# Reading the interface between a nanobody and a HipA N-terminal subdomain protein

The nanobody covered a mixed surface on its target, a HipA N-terminal subdomain 1 domain-containing protein: a greasy helical patch, a loop near the N-terminus, and a charged stretch at the C-terminus.

Target sequence: MKNIFRTADVYVYNNFAGKLSETDEGYSFSYDKTYIKASNHPVSLTLPIREEPYKSKTLFSFFDGLIPEGWLLDIVSRNWKIDPKDRFALLLVACKDPIGNVSIREEKI

Starting nanobody: QVQLVESGGGLVQAEGSLRLSCLVSGDISYVLSQGWYRQAPGKQREFVARIGILGDIEYADSVRGRFTISKDNSKKTLYLQMGSLQPEDTAVYYCRLLSSGTYWGQGTQVTVSS

In silico complex, binder last:
Amino acid sequence: MKNIFRTADVYVYNNFAGKLSETDEGYSFSYDKTYIKASNHPVSLTLPIREEPYKSKTLFSFFDGLIPEGWLLDIVSRNWKIDPKDRFALLLVACKDPIGNVSIREEKI
Amino acid sequence: QVQLVESGGGLVQAEGSLRLSCLVSGDISYVLSQGWYRQAPGKQREFVARIGILGDIEYADSVRGRFTISKDNSKKTLYLQMGSLQPEDTAVYYCRLLSSGTYWGQGTQVTVSS
Repeated sequence: MKNIFRTADVYVYNNFAGKLSETDEGYSFSYDKTYIKASNHPVSLTLPIREEPYKSKTLFSFFDGLIPEGWLLDIVSRNWKIDPKDRFALLLVACKDPIGNVSIREEKI
Repeated sequence: QVQLVESGGGLVQAEGSLRLSCLVSGDISYVLSQGWYRQAPGKQREFVARIGILGDIEYADSVRGRFTISKDNSKKTLYLQMGSLQPEDTAVYYCRLLSSGTYWGQGTQVTVSS
């Protein structure tokens, strides 16, 4: 059993695709069952659609790649006082508006 | 140590109003969002309202137009102004803060009599 610290809802276009969770062992990403049944596009070629959760010790490369880097990261982290190493927080702040066809939204429970 | 303490709950007649407060204390470097959830007996906890880090506000459809969320950063307090209350609004209301983790208050009971 793993403790979940924070969870985000992942959308592709305007369709709820799944949940990204920060846990005591790293990160977990699970596609929504309805999304799987609808034969939708995967979130990333590195995260093909499947029923089993994905697990990783660090933020999945696709999601981490959505976070701005360099001086833009410095501005975001200073403006909101977010540690640049807090990749989950940066993802939520930077990717609420879609990047390409993917957006990351605070979980609705 | 982050602590959230709700207050302002109570018994009110239908069509009445209440204002809930949530005092945030402890060391917090940033706030991703602050919000209110509620849980009626025998039901799952449900979203009511939240304010995001950019100041964006979201309401559940069931309360839109009747409830207003606001905050006062100088007082470290989140508010929920509840108007036109109905018996269906009866629940324990919880304050939630999303930061480096997810934090919840103890809850405050709101009871709306017909």

All structures and changes in binding here were computed, not measured. Numbering runs sequentially along each chain, without an antibody scheme.

At the start, the binder's Tyr30, Leu32, Ile53 and Leu54 lay over the target's Trp80, Ile82, Ala89 and Val93. The binder's Ser33, Arg50 and Arg96 converged on the target's Glu106, while CDR3 ran along the target's Phe5 and Arg6.

## Around the target's Glu106 and Lys96

According to the prediction, the R96Y mutant bound better than the starting design. In CDR3, Arg96 had formed a salt bridge with the target's Glu106, whereas the tyrosine hydrogen-bonded to that glutamate and rested against it. In the framework, Tyr37 gained a hydrogen bond to the backbone of the target's Ile109, and Phe47 met the target's Lys108. With the binder's Arg50 already pairing with Glu106, a second positive charge may have been worth less than a snug ring. This mutant became the running best.

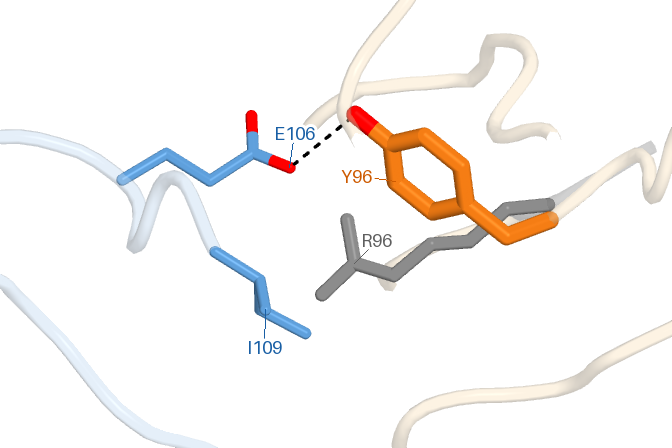
R96Y beside the target's Glu106 and Ile109, with the old side chain in gray, the new one in orange and target residues in blue. Throughout, dashed lines are the polar contacts of just the one model drawn; the text goes by what most predictions agree on, which may be fewer bonds.

Here was the deal with S33H: predicted binding was far worse. Like the CDR1 serine, histidine hydrogen-bonded to the target's Glu106, and it added packing there. But the pose shifted, the binder's Tyr30 lost the target's Arg6 and Ala89, and CDR3 lost a backbone bond to the target's Phe5. The ring was probably too bulky for this crowded spot, and Ser33 stayed.

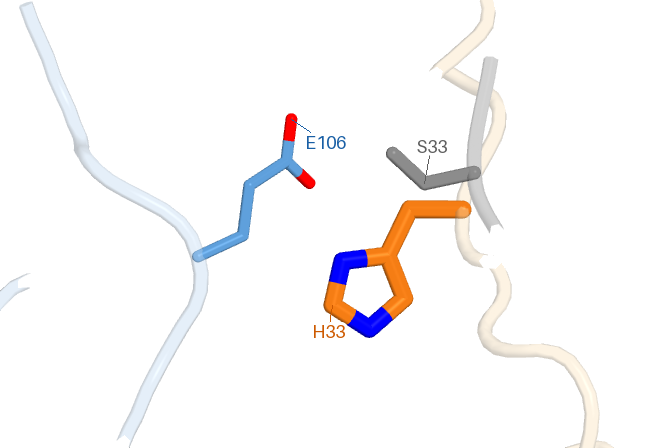
S33H next to the target's Glu106.

With D56Y, expected engagement with the target remained about steady. In CDR2, a salt bridge to the target's Lys96 gave way to a ring lying against that lysine. Elsewhere the binder picked up packing, including Ile53 against the target's Leu92, but shed hydrogen bonds from Tyr30 and Tyr37. The salt bridge thus looked replaceable, though with no gain the mutation was not kept.

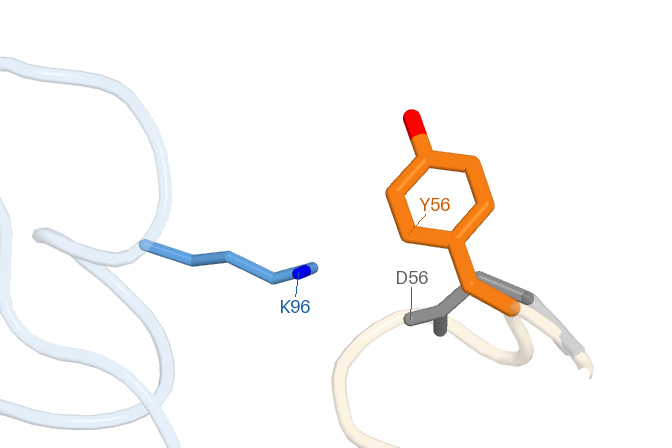
D56Y next to the target's Lys96.

## The helical patch and its neighbors

When L32F was introduced into the running best, predicted binding declined sharply. Leu32, in CDR1, had touched the target's Ala89, and phenylalanine reached Ile82 and Val93 as well. Yet the binder's Tyr30 and Thr102 lost hydrogen bonds to the target's Arg6 and Phe5, respectively. The rigid ring may have fitted only at its neighbors' expense, and it was dropped.

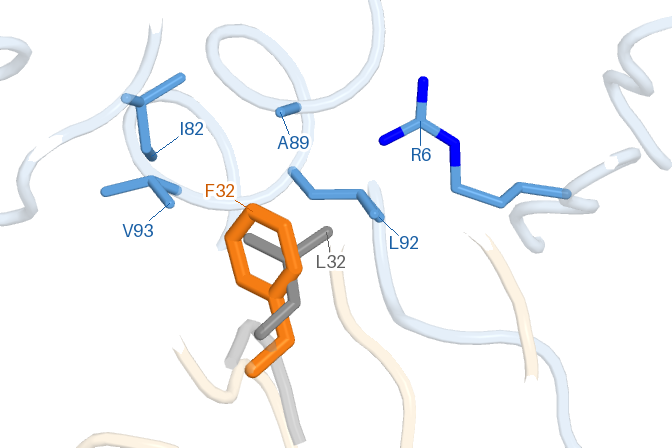
L32F among the target's Arg6, Ile82, Ala89, Leu92 and Val93.

The double mutant Y30E and L54K was compared with the running best, and its computed binding was judged far worse. Tyr30 had hydrogen-bonded to the target's Arg6 and Asp86 and covered Ile82 and Ala89, while Leu54, in CDR2, had leaned on the target's Trp80. The mutant could not be placed reliably and was discarded. Putting charges on a greasy surface, one near Asp86, was a plausible cause, but the blame could not be divided between them.

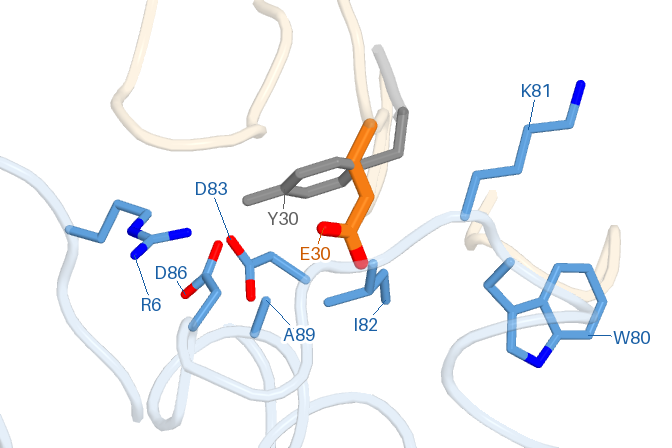
Y30E, laid onto the earlier design's pose, near the target's Arg6, Ile82, Asp86 and Ala89.

For L32M, the predicted verdict was weaker binding. Methionine extended leucine's contact with the target's Ala89 to Ile82 and Val93, while the binder's Tyr30 lost Arg6 and Ala89 and its Tyr37 lost the bond to Ile109. Flexibility might explain why it cost less than phenylalanine, but longer reach again failed to pay, and Leu32 remained.

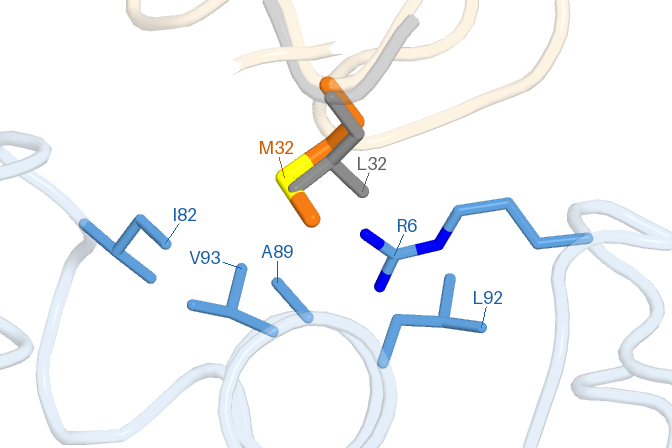
L32M among the target's Arg6, Ile82, Ala89, Leu92 and Val93.

The prediction had L32N binding far worse than the running best. The nanobody adopted a different pose, in which asparagine bonded to the target's Thr7 backbone and Glu107 instead of sitting on Ala89. Asparagine is close to leucine in size, which suggested that this site also needed a nonpolar side chain. It was set aside.

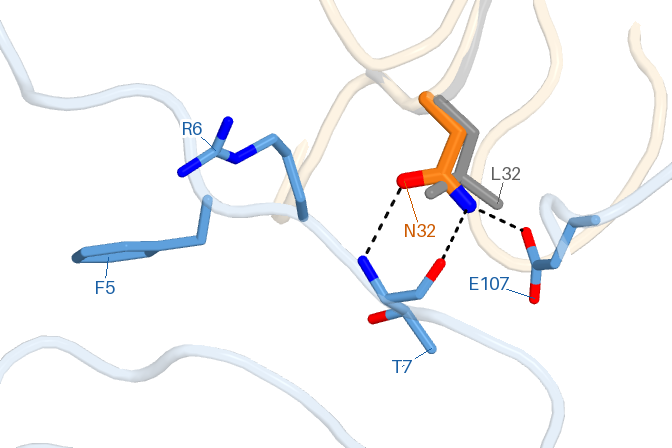
L32N with the target's Phe5, Arg6, Thr7 and Glu107, the old binder laid onto the new pose.

As for L32Q with S99G, modelled binding was much poorer. Leu32 had covered the target's Ala89, and Ser99, in CDR3, had made a backbone hydrogen bond to the target's Arg6. No trustworthy arrangement emerged for the mutant, so neither mutation was kept. A polar amide on the greasy patch or a floppier CDR3 could each have contributed.

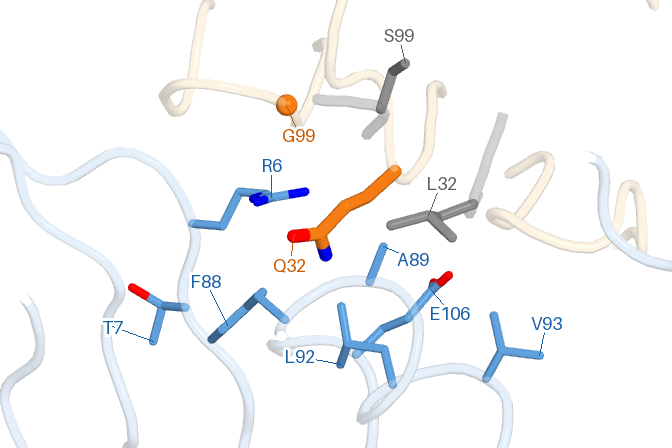
L32Q and S99G with the target's Arg6, Ala89, Leu92, Val93 and Glu106.

With L32Y and L54N together, expected engagement faded badly. Tyr32 found no lasting target contact to replace leucine's hold on Ala89, while Asn54 still lay against the target's Trp80. That fitted the trouble with a ring at position 32, although a polar residue at 54 may also have hurt. The pair was dropped.

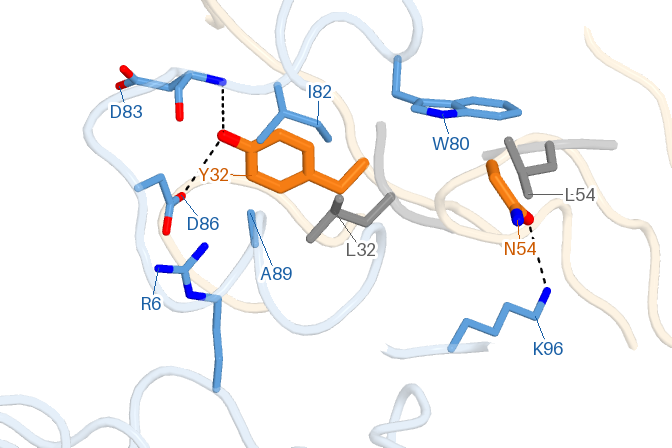
L32Y and L54N with the target's Trp80, Ile82, Ala89 and surrounding residues.

## The target's N-terminal loop and Trp80

When T102V went into the running best, predicted binding held about steady. In CDR3, Thr102 had hydrogen-bonded to the backbone of the target's Phe5. Valine, similar in shape but lacking the hydroxyl, gave up that bonding and nestled against the target's Arg6. The trade was apparently even, and the running best stood.

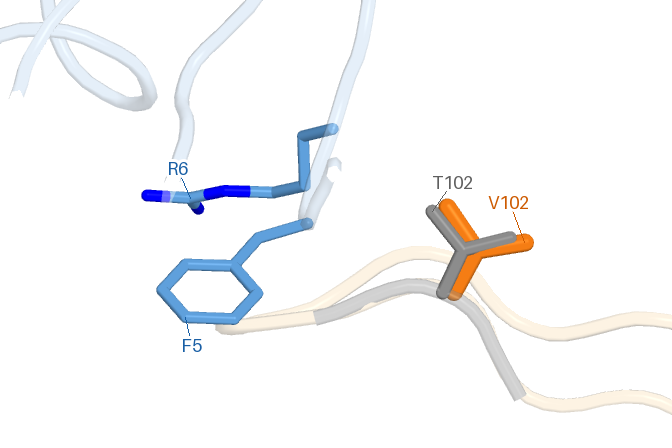
T102V beside the target's Phe5 and Arg6.

The mutant carrying L54F and G101L was set against the running best, and its computed binding was judged better. Phe54 kept leucine's contact with the target's Trp80 and added Val93, as might suit a broad ring on a hydrophobic surface. Position 101, in CDR3, only grazed the target's Phe5 and Arg6 before and after. The binder's Tyr30 exchanged Arg6 and Ala89 for the target's Lys81, Leu32 reached Ile82, and Phe47 replaced Tyr37 in bonding to the Ile109 backbone. Phe54 offered the more visible explanation, but neither mutation was tested alone. Both were carried forward.

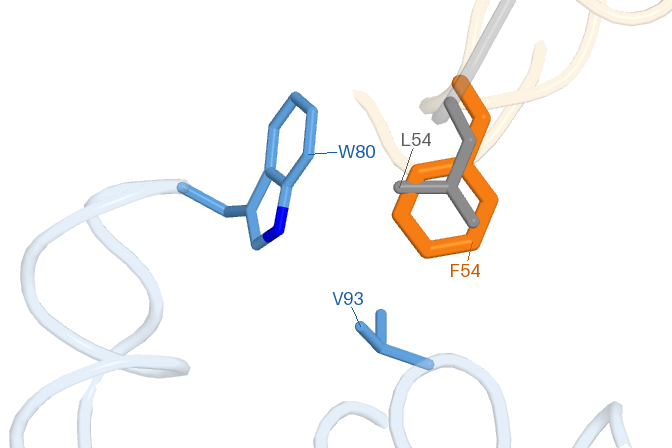
L54F against the target's Trp80 and Val93.

For T102V on this new background, the predicted verdict was improvement. Threonine's bond to the target's Phe5 backbone was replaced by a main-chain bond with Ile4, and the valine side chain met Ile4 and Arg6. The binder's framework Trp104 also gained contact with the target's Lys2 and a bond to the Asn3 backbone. A mutation that had been neutral now joined the running best, perhaps because the preceding pair let CDR3 settle differently along this loop.

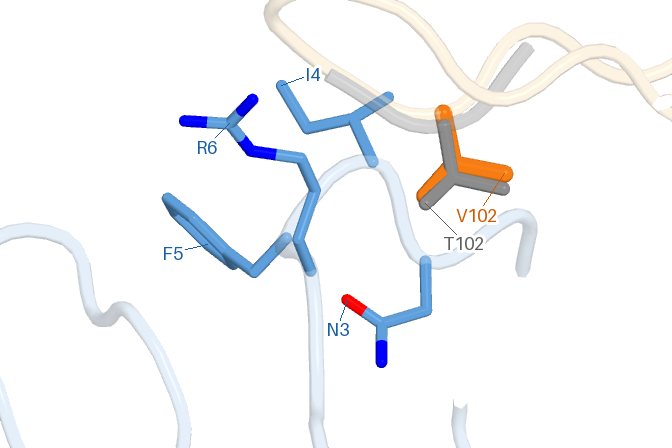
T102V along the target's Asn3, Ile4, Phe5 and Arg6.

## CDR contacts across the patch and Glu106

According to the prediction, S29P with L32I bound about as well as the running best. Position 29, in CDR1, merely brushed the target's Lys81 as either residue. Ile32 kept the target's Ala89 and swapped Ile82 for Leu92 and Val93, with some reshuffling of binder contacts along the target's C-terminus. A compact, branched hydrophobe seemed tolerable at 32, at least alongside Pro29, but the pair was not adopted.

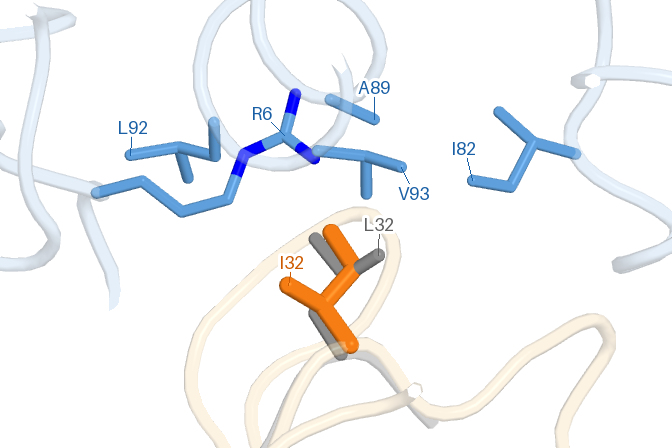
L32I among the target's Arg6, Ile82, Ala89, Leu92 and Val93.

The story with Y30W was weaker predicted binding. Tryptophan still lay against the target's Lys81 and Ile82, but lost tyrosine's packing and hydrogen bond with Asp86. The binder's Arg50 also lost its bond to the Glu106 backbone, though Tyr37 gained one to that of Glu107. Tyrosine's hydroxyl probably reached Asp86 in a way the indole could not, so Tyr30 stayed.

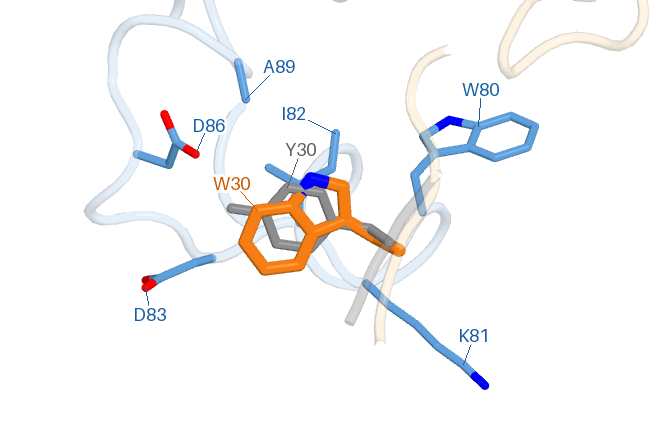
Y30W near the target's Lys81, Ile82, Asp86 and Ala89.

With R50S and F54Y, expected engagement fell steeply. In CDR2, Arg50 had made a salt bridge with the target's Glu106 and bonded to the backbone of Glu106 and Glu107, while Phe54 had covered Trp80 and Val93. The mutant had no dependable docking position and was discarded. Serine is too short and uncharged to do arginine's job, making it the likelier cause, though the added hydroxyl at 54 could not be cleared.

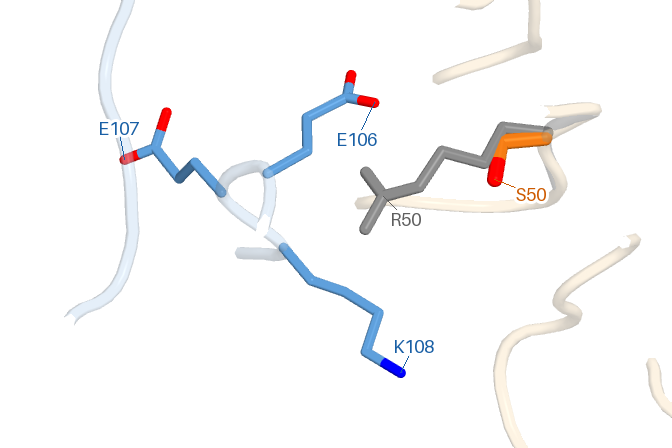
R50S, laid onto the earlier design's pose, near the target's Glu106, Glu107 and Lys108.

When L98Y was introduced, predicted binding declined. This CDR3 position kept its contacts with the target's Arg6 and Glu106, and tyrosine added Leu92 and a bond to the Thr7 backbone. Meanwhile, the binder's Tyr30 moved its packing from Lys81 and Asp86 to Ala89 and bonded to Arg6 again, and Leu32 lost Ile82. The larger ring may have nudged CDR1 out of place, and it was not kept.

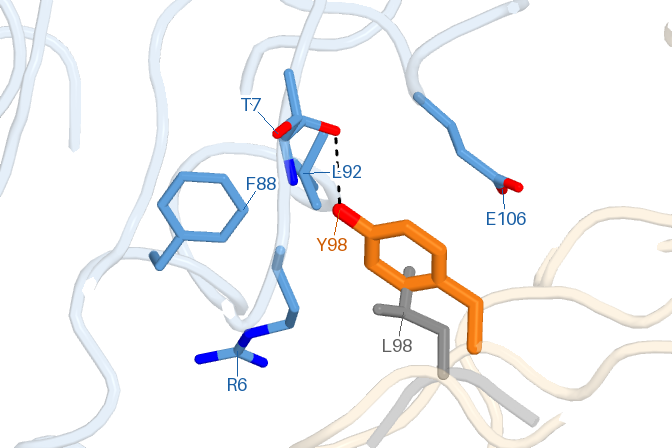
L98Y among the target's Arg6, Thr7, Phe88, Leu92 and Glu106.

## What the predictions favor on this surface

The best design overall carried L54F, R96Y, G101L and T102V. It was predicted to bind far better than the start, with a confidently modelled interface.

Final nanobody: QVQLVESGGGLVQAEGSLRLSCLVSGDISYVLSQGWYRQAPGKQREFVARIGIFGDIEYADSVRGRFTISKDNSKKTLYLQMGSLQPEDTAVYYCYLLSSLVYWGQGTQVTVSS

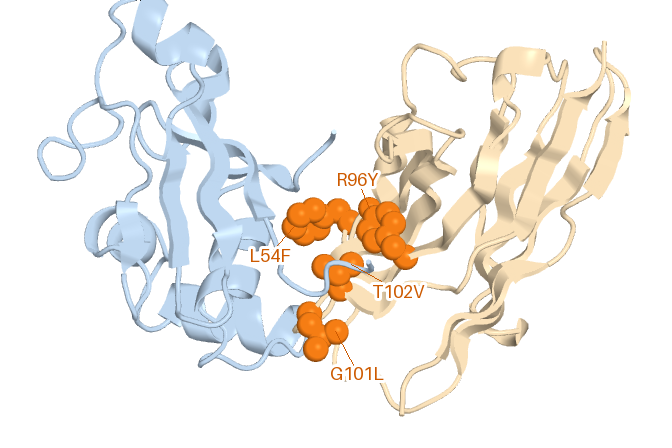
The final complex, with the target in pale blue, the binder in pale orange and side chains that differ from the start as orange spheres.

Over the helical patch, the predictions favored hydrophobic side chains of the right size: a compact, branched one at binder position 32, and Ile53 with Phe54 over the target's Trp80 and Val93. Tyrosine suited position 30, where it both covered the target's Ile82 and bonded to Asp86.

Around the target's Glu106, they favored a small hydrogen-bond donor at binder position 33, arginine at 50 and tyrosine at 96. The binder's Asp56 and Glu58 paired with the target's Lys96 and Lys108, though the Asp56 bridge appeared optional. Along the target's N-terminal loop, they favored CDR3 backbone bonds, leucine at 98 and, once Phe54 and Leu101 were present, valine at 102.

The changes to avoid, by these predictions, were extra bulk at binder positions 30, 32, 33 and 98, polar or charged groups on the greasy patch, and probably the loss of Arg50. Several mutants gained contacts at the mutated residue yet fared worse, so a new contact had to be weighed against what the rest of the interface gave up.